# Side-chain changes in a minibinder against a fungal lipid transfer protein

The target is a phosphatidylglycerol/phosphatidylinositol transfer protein from Agaricomycetes: MKSTFSVALLALIGAATSTVLPRSCPESSQFGVLTATPTNLKPGETFSINADFTCAVQQFNIVPKYLDYYIEVLENSNNGHEPPILLARRQFSGAHPLKDHFRIALPRTNYVAGAPYVVQLDVTYPINGTDGKPVFIQGGTEASLNITS

The starting design is a 75-residue minibinder: MRRIFPRLSPVEFDGEPVVILSVRDENGRPVGSVQADAPVEDALAQLRRVSGDEGITEDDVAEAIERARELLRRR

This is the structural model for those sequences.
């Protein structure tokens, strides 16, 4: 009977031993978390883009100034031949929620069948340079698309 | 291959075209960039930070800056 209480106390040790208080944000989220919906698209179809900057701003102290969205094929798969297609140039509002969301039509152009297209987001933000002038930094993230004719 | 390469930014600042120094990941994707006319110490620190590649050297950055100047001269 008395040993029953000892068993109950052991449960707290296992749960509370987290030696790590990891950041809730992986380093891959430092330039935003990008999603496209839907990912299966034909030229001219409208889709939603969502970029979540909560981790970028709150964990990594990256406050975007400009957001540039492109359609492109990753260079290692394209041998650098297909130029990026600009989707949108937007400014980060800074207002809550720390997200950018919009709908856009997939540009009507000639896409290569089976190519691994992505939406690329380039985030531009300033830091204080050692010479007292702002230094602009860009980082990027992608979301995969499947484009069919 | 972790190489620094200059490219034109799609964003102009103060009416001037901006050349950026970019680092690619193992898949060839640009993972981070810094304004090419930044002080070398700022460019080095930031390229290492945004790419996670501490193997980037000052010589790598200096060479990339020189190629960025070539891009601007062609305009």
């Amino acid at each position: 009977m008395k040993s029953t209480f000892s068993v109950a106390l052991l449960a707290l040790i296992g749960a509370a031993t987290s030696t790590v208080l990891p950041r809730s944000c992986p380093e891959s989220s430092q330039f935003g978390v990008l999603t496209a919906t839907p990912t299966n698209l034909k030229p001219g179809e409208t889709f939603s883009i969502n970029a979540d900057f909560t981790c970028a701003v709150q964990q990594f102290n990256i406050v975007p100034k400009y957001l540039d969205y492109y359609i492109e094929v990753l260079e290692n798969s394209n041998n650098g031949h297909e130029p990026p297609i600009l989707l949108a140039r937007r400014q980060f509002s800074g207002a809550h929620p720390l997200k950018d969301h919009f709908r856009i039509a997939l540009p009507r152009t000639n896409y290569v069948a089976g190519a691994p297209y992505v939406v690329q987001l380039d985030v531009t933000y300033p830091i204080n340079g050692t010479d007292g002038k702002p230094v602009f930094i860009q980082g990027g993230t992608e979301a995969s698309l499947n484009i069919t004719s | 291959m972790r190489r620094i390469f200059p490219r034109l930014s799609p964003v102009e600042f103060d009416g001037e075209p901006v050349v950026i120094l970019s680092v690619r990941d193992e898949n060839g994707r640009p993972v981070g960039s810094v304004q090419a006319d930044a002080p070398v110490e700022d460019a080095l620190a930031q390229l290492r930070r945004v790419s996670g590649d501490e193997g980037i050297t000052e010589d790598d950055v200096a060479e990339a800056i020189e190629r960025a100047r070539e891009l601007l001269r062609r305009r």

The site is a set of target β-strands and their adjoining loops. In the starting design, binder strand 3 runs alongside one of them, with Ser33 and Gln35 pairing backbone to backbone with target Gln138 and Phe136. A binder loop rests Pro10 on target Tyr70, Val11 on target Asp68, and Phe13 on target Thr124 and Phe136. Binder helix 1 lies against target Ile127, Ile137 and the loop around Thr130.

Every structure here is computed, and every binding verdict is a prediction from a modelled interface, not a measurement. Each trial changes the binder and is compared with the reference, the best design so far.

## Strand 3 and the nearby loops

Trial 1 is Gly32→Ala/Ser33→Thr, and the predicted call is worse. In the reference, binder Gly32 grazes target Gln138 while Ser33 pairs with its backbone. The variant has no reliable placement on the target. Adding a methyl group at each of these neighbouring positions may crowd the strand pairing, but neither change is tested alone.

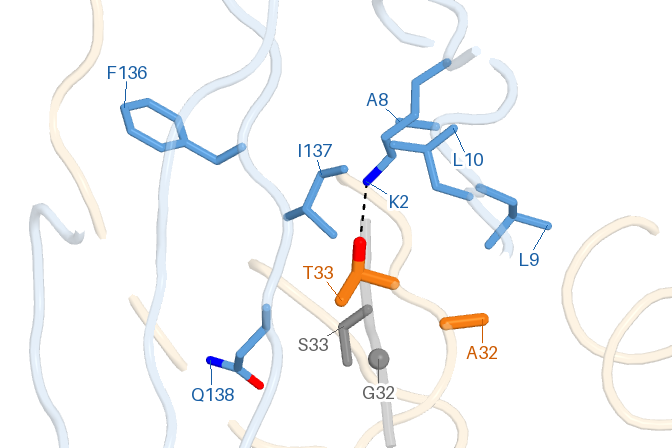
Gly32→Ala/Ser33→Thr near target Phe136, Ile137 and Gln138, with old side chains in gray, new ones in orange and target residues in blue. The close-ups each come from a single predicted structure, whose polar contacts are dashed; a bond that most other predictions lack is treated as absent in the text.

Trial 2 carries Val31→Ile/Val34→Ala; the binder is now predicted to bind less readily. Binder Val31 only skims target Gly139 in the reference, whereas Val34 sits against target Ile137. Alanine offers less hydrophobic surface there and isoleucine adds bulk at 31, but the variant's pose is too uncertain to show whether either matters.

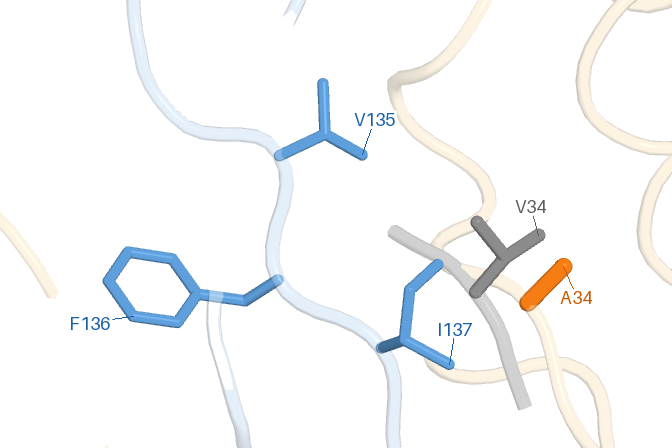
Val34→Ala beside target Val135, Phe136 and Ile137.

In trial 3, the modelled interface for Asn27→Asp/Gly55→Pro is likely worse than that of the reference. Binder Asn27 brushes target Asn76 beforehand, and Gly55 has no lasting contact. No dependable complex emerges afterwards. Aspartate could be repelled by nearby target Glu75, or proline could strain a loop that relies on glycine's flexibility.

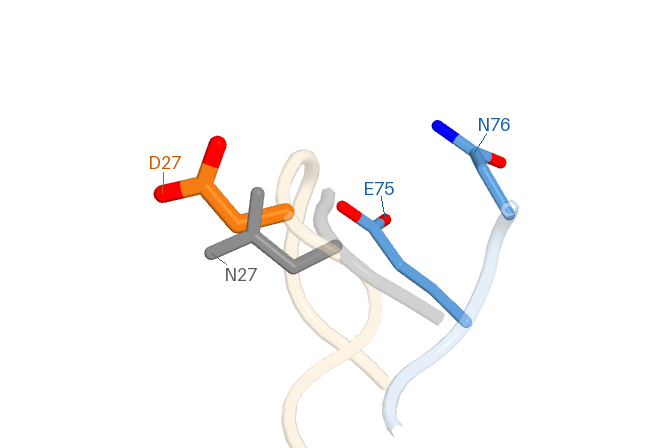
Asn27→Asp near target Glu75 and Asn76.

Trial 4 is the Phe13→Leu/Glu26→Gln variant: it is expected to bind worse. The ring of binder Phe13 lies against target Thr124 and Phe136 in the reference, while Glu26 has no steady partner. Leucine is hydrophobic but lacks a flat aromatic face, a plausible cost that the variant's unresolved pose cannot confirm.

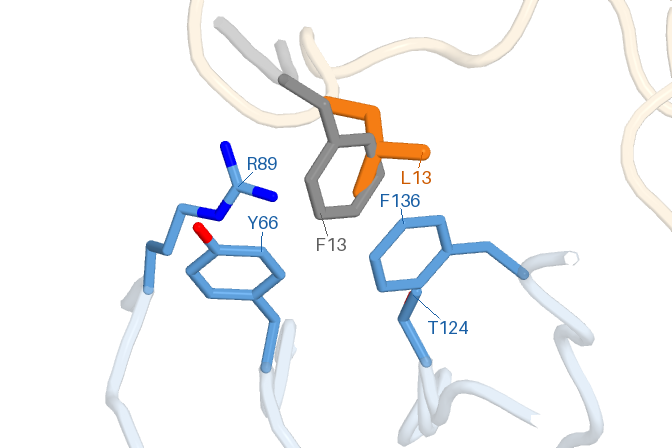
Phe13→Leu among target Tyr66, Arg89, Thr124 and Phe136.

With Asn27→Asp/Ser33→Thr in trial 5, the binder's predicted grip is worse. The model cannot place it reliably, so the fate of the light contact with target Asn76 and the pairing with target Gln138 is unknown. Both changes have appeared in other unfavorable pairs, which casts suspicion on each without isolating either. The starting design remains the reference.

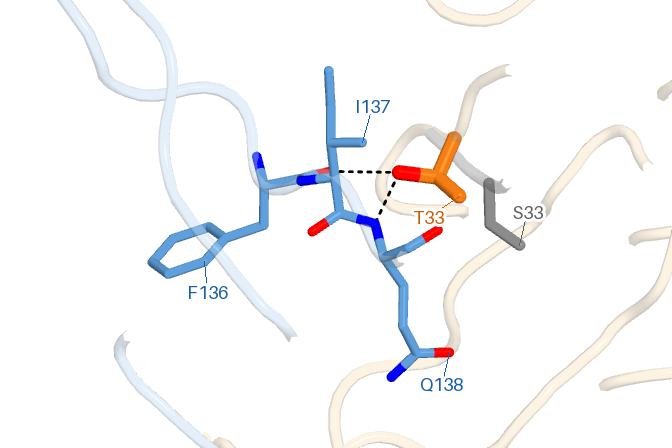
Ser33→Thr alongside target Phe136, Ile137 and Gln138.

## Around target Gln138, Lys65 and Tyr66

Trial 6 is Ser9→Ala/Ile20→Leu, and the predicted call is far better. Both original residues graze target Gln138. Afterwards, binder Ala9 has no steady contact and Leu20 still only grazes, but binder Arg7 gains a hydrogen bond to that glutamine. The changes may act indirectly, adjusting local packing so that the arginine can reach its partner. Their shares cannot be separated, and both pass into the new reference.

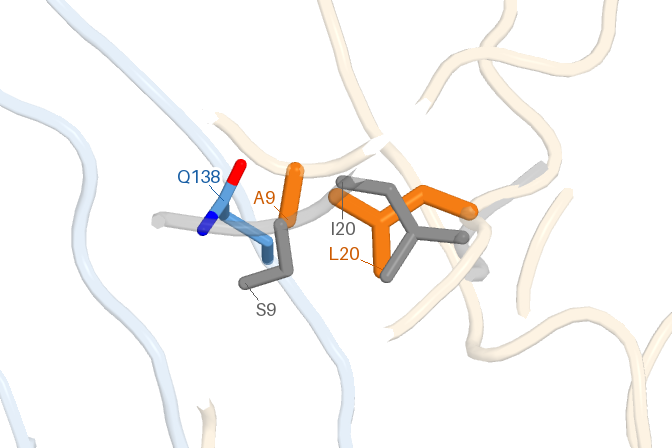
Ser9→Ala/Ile20→Leu around target Gln138.

Trial 7 carries Asp14→Tyr/Arg49→Trp; the binder is now predicted to bind far less readily. In the reference, binder Asp14 forms a salt bridge with target Lys65 and a hydrogen bond with target Tyr66. Tyrosine trades both for packing against target Phe136. Binder Arg49 lightly touches target Gln30, Ile62 and Tyr125, and tryptophan keeps only the first. The lost polar contacts at 14 look like the larger cost, though tryptophan may contribute.

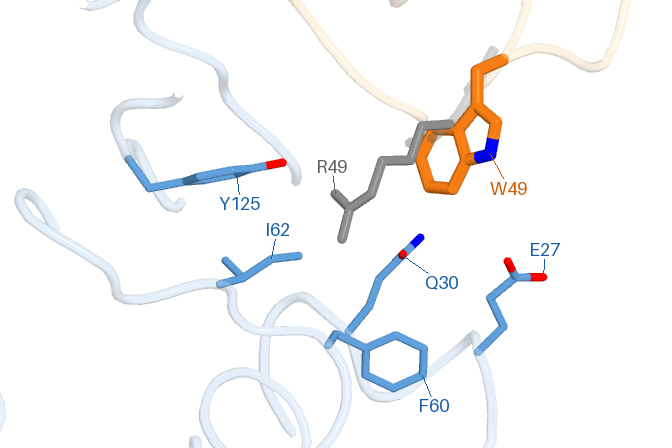
Arg49→Trp near target Gln30, Phe60, Ile62 and Tyr125.

In trial 8, the modelled interface for Asp14→Tyr/Leu20→Gln is far worse than that of the reference. This time the tyrosine leans on target Tyr66, again without the salt bridge or hydrogen bond. Binder Gln20 skims target Gln138 as leucine does, and binder Phe13 loses contact with target Thr124. Two large setbacks sharing Tyr14 suggest that aromatic packing cannot replace a carboxylate facing a lysine. Neither variant is kept.

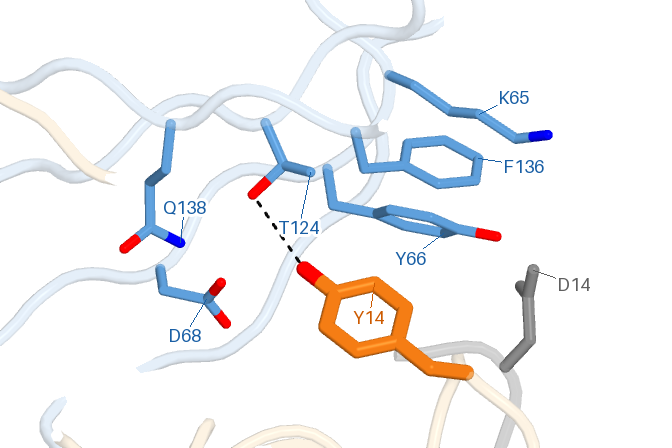
Asp14→Tyr with target Lys65, Tyr66, Thr124 and Phe136.

## Helix 1 and the target's Thr130 loop

Trial 9 is the Pro30→Ile/Glu41→Ser variant: it is expected to bind better. Binder position 30 has no steady target contact before or after. Binder Glu41 presses on target Thr130 and hydrogen bonds to it, whereas serine hardly reaches it, and binder Asp42 also loses contact with target Val135. These losses do not explain the gain, but they suggest that the Glu41 hydrogen bond is dispensable. Both changes join the reference.

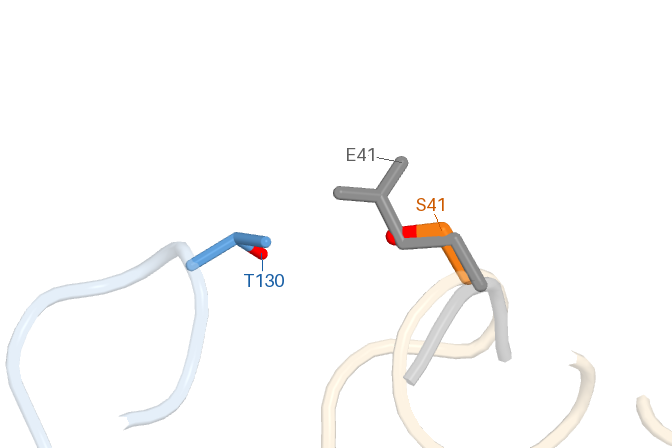
Glu41→Ser beside target Thr130.

With Arg7→Gly/Asp42→Leu in trial 10, the binder's predicted grip is far worse. Glycine removes the hydrogen bond to target Gln138. Binder Asp42 nestles against target Gly129 and Thr130, bonding to both the backbone and side chain of the threonine despite the like charge of nearby target Asp131. Leucine cannot make those bonds and instead meets target Ile127 and Val135, while binder Pro39 leaves target Asp131. Polar anchors disappear at both changed positions, so either could account for the drop.

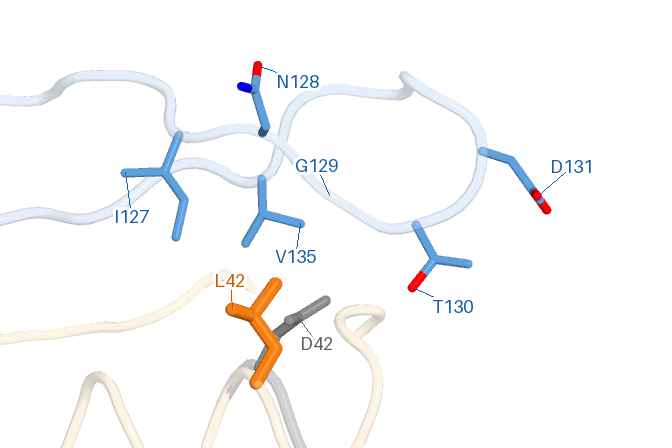
Asp42→Leu among target Ile127, Gly129, Thr130, Asp131 and Val135.

## The binder strands facing target Gln138

Trial 11 is Gly28→His/Ser33→Leu, and the predicted call is far worse. In the reference, binder Gly28 brushes target Glu75 and Ser33 pairs with target Gln138. The variant yields no trustworthy pose. Leucine has the same backbone groups as serine, so this result, like those with threonine, may reflect limited room for a side chain at 33. Replacing the loop glycine could also hurt.

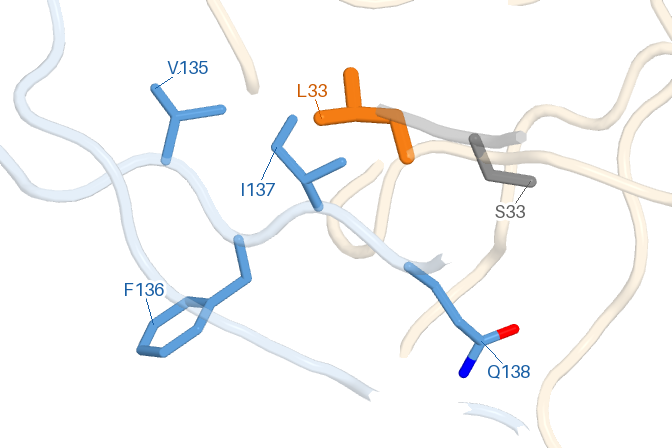
Ser33→Leu alongside target Val135, Phe136, Ile137 and Gln138.

Trial 12 carries Arg7→Lys/Leu20→Asp; the binder is now predicted to bind far less readily. Binder Arg7 hydrogen bonds to target Gln138 in the reference, with Leu20 close by, but the variant's contacts cannot be assigned. Lysine keeps the charge without arginine's reach or spread of hydrogen-bond donors. Aspartate, a poor strand former, puts a charge in place of a hydrophobic residue and may unsettle strand 2. The trial 9 design remains the reference.

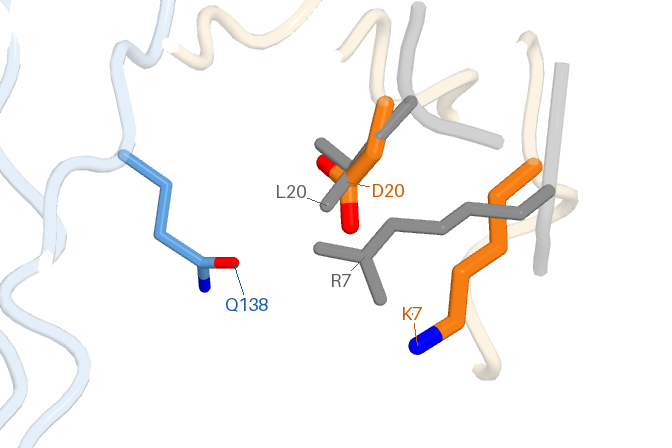
Arg7→Lys/Leu20→Asp near target Gln138, with the variant laid onto the earlier design's pose.

## Helix 1 and strand 3 around target Ile137

In trial 13, the modelled interface for Gln46→Ala/Val50→Leu is likely better than that of the reference. Binder Gln46 lies against target Ile127 and Ile137, and alanine keeps only the latter. Binder Val50 merely skims target Phe31 and Ile137, whereas the longer leucine settles onto Ile137. Binder Asp42 regains target Val135, while binder Val34 eases away from Ile137. Two helix-friendly, nonpolar residues a turn apart plausibly suit this hydrophobic patch. The pair is carried into the new reference.

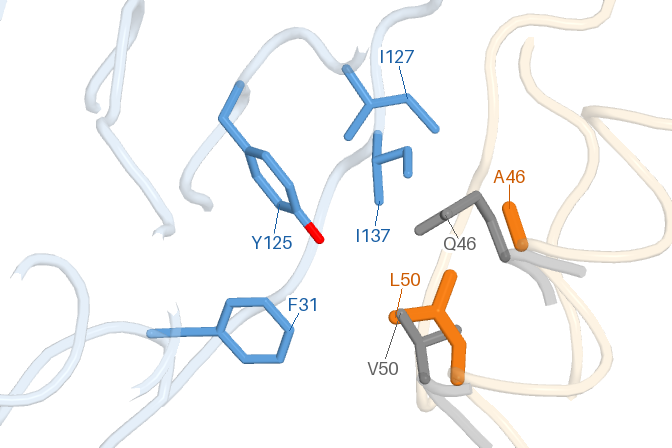
Gln46→Ala/Val50→Leu with target Phe31, Tyr125, Ile127 and Ile137.

Trial 14 is the Gln35→Glu/Ala46→Ile variant: it is expected to bind about the same. Binder Glu35 preserves the hydrogen bonds and packing with target Phe136. Binder Ile46 reaches target Ile127 as well as Ile137, but Leu50 loses its hold on Ile137. One hydrophobic contact seems to be traded for another, and the reference stays.

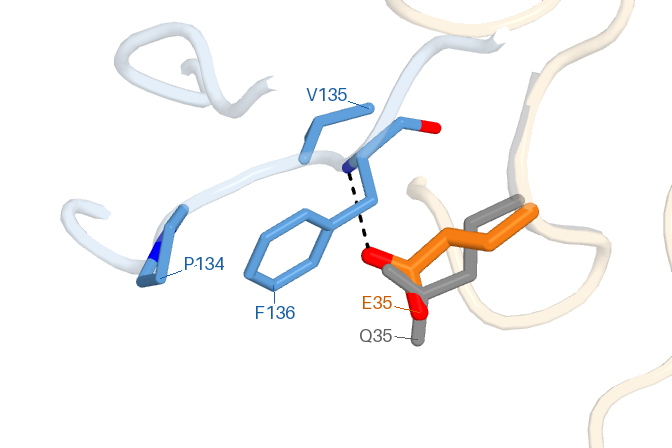
Gln35→Glu beside target Pro134, Val135 and Phe136.

With Val34→Ile/Ala46→Val in trial 15, the binder's predicted grip is about the same. Binder Ile34 turns glancing contacts into packing on target Val135 and Ile137, and Val46 meets Ile137 as alanine does. Meanwhile, binder Leu50 slips off Ile137, and binder Asp42 loses both its Val135 contact and its closeness to target Asp131. Extra bulk appears to redistribute contact over a small patch, and neither change is kept.

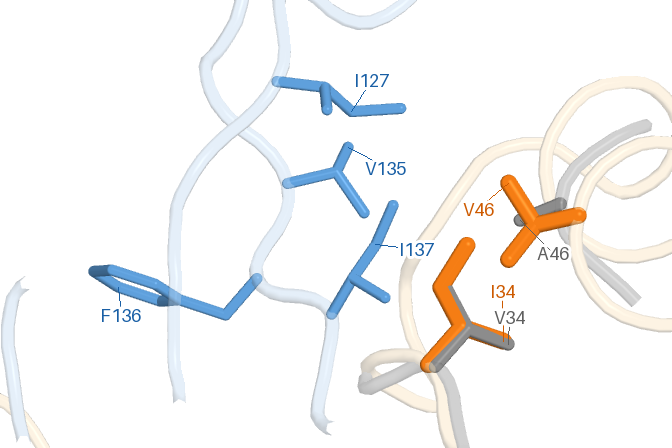
Val34→Ile/Ala46→Val with target Ile127, Val135, Phe136 and Ile137.

Trial 16 is Arg24→Ser/Asp42→Pro, and the predicted call is far worse. Binder position 24 has no steady target contact in either form. Proline still touches target Thr130 but makes neither of aspartate's hydrogen bonds, and it may distort helix 1. Binder Phe13, Pro39 and Ala46 lose target Tyr66, Asp131 and Ile137, respectively. Renewed packing of binder Val34 on Ile137 and a hydrogen bond from binder Arg49 to target Tyr125 apparently do not compensate.

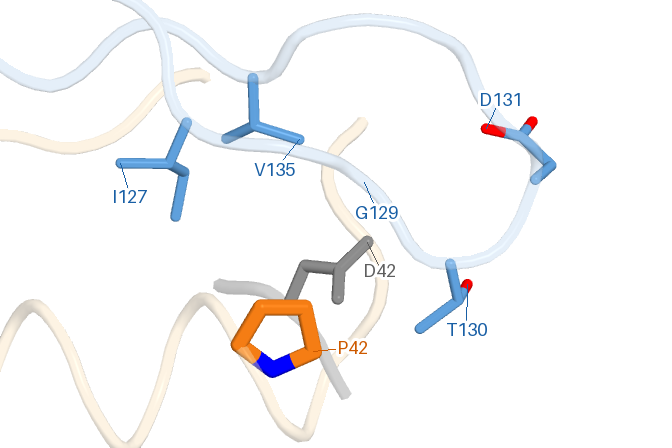
Asp42→Pro among target Ile127, Gly129, Thr130, Asp131 and Val135.

## The whole interface

The best design is that of trial 13, which is predicted to bind far better than the start. It carries Ser9→Ala/Ile20→Leu/Pro30→Ile/Glu41→Ser/Gln46→Ala/Val50→Leu.

Its sequence is: MRRIFPRLAPVEFDGEPVVLLSVRDENGRIVGSVQADAPVSDALAALRRLSGDEGITEDDVAEAIERARELLRRR

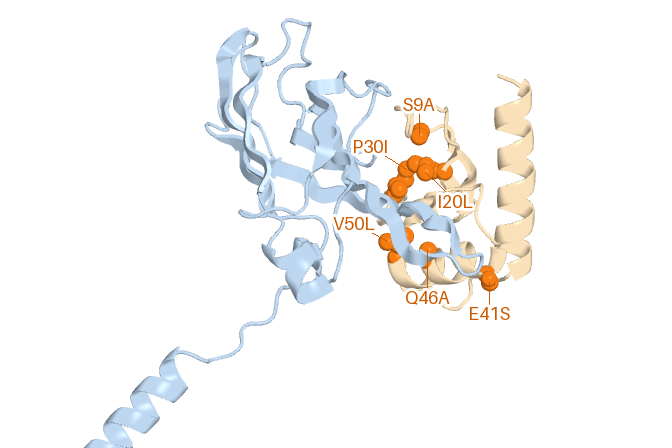
The final complex, with the target in pale blue, the binder in pale orange and the side chains that differ from the start as orange spheres.

The predictions favor a binder that pairs strand 3 with target Phe136 and Gln138, using a small serine at 33 and glutamine, or apparently glutamate, at 35. They favor polar anchors around that strand: Arg7 for target Gln138, Asp14 for target Lys65 and Tyr66, and Asp42 for target Thr130. The preferred nonpolar residues are an aromatic Phe13 against target Phe136, leucine at 20, and Ala46 with Leu50 over target Ile137. Further bulk at 34 and 46 brings no predicted gain.

The predictions argue against larger side chains at 33, polar or charged ones at 20, proline at 42, and exchanging either anchoring aspartate for hydrophobic packing. Because every trial changes two positions together, each of these single-position preferences remains an inference.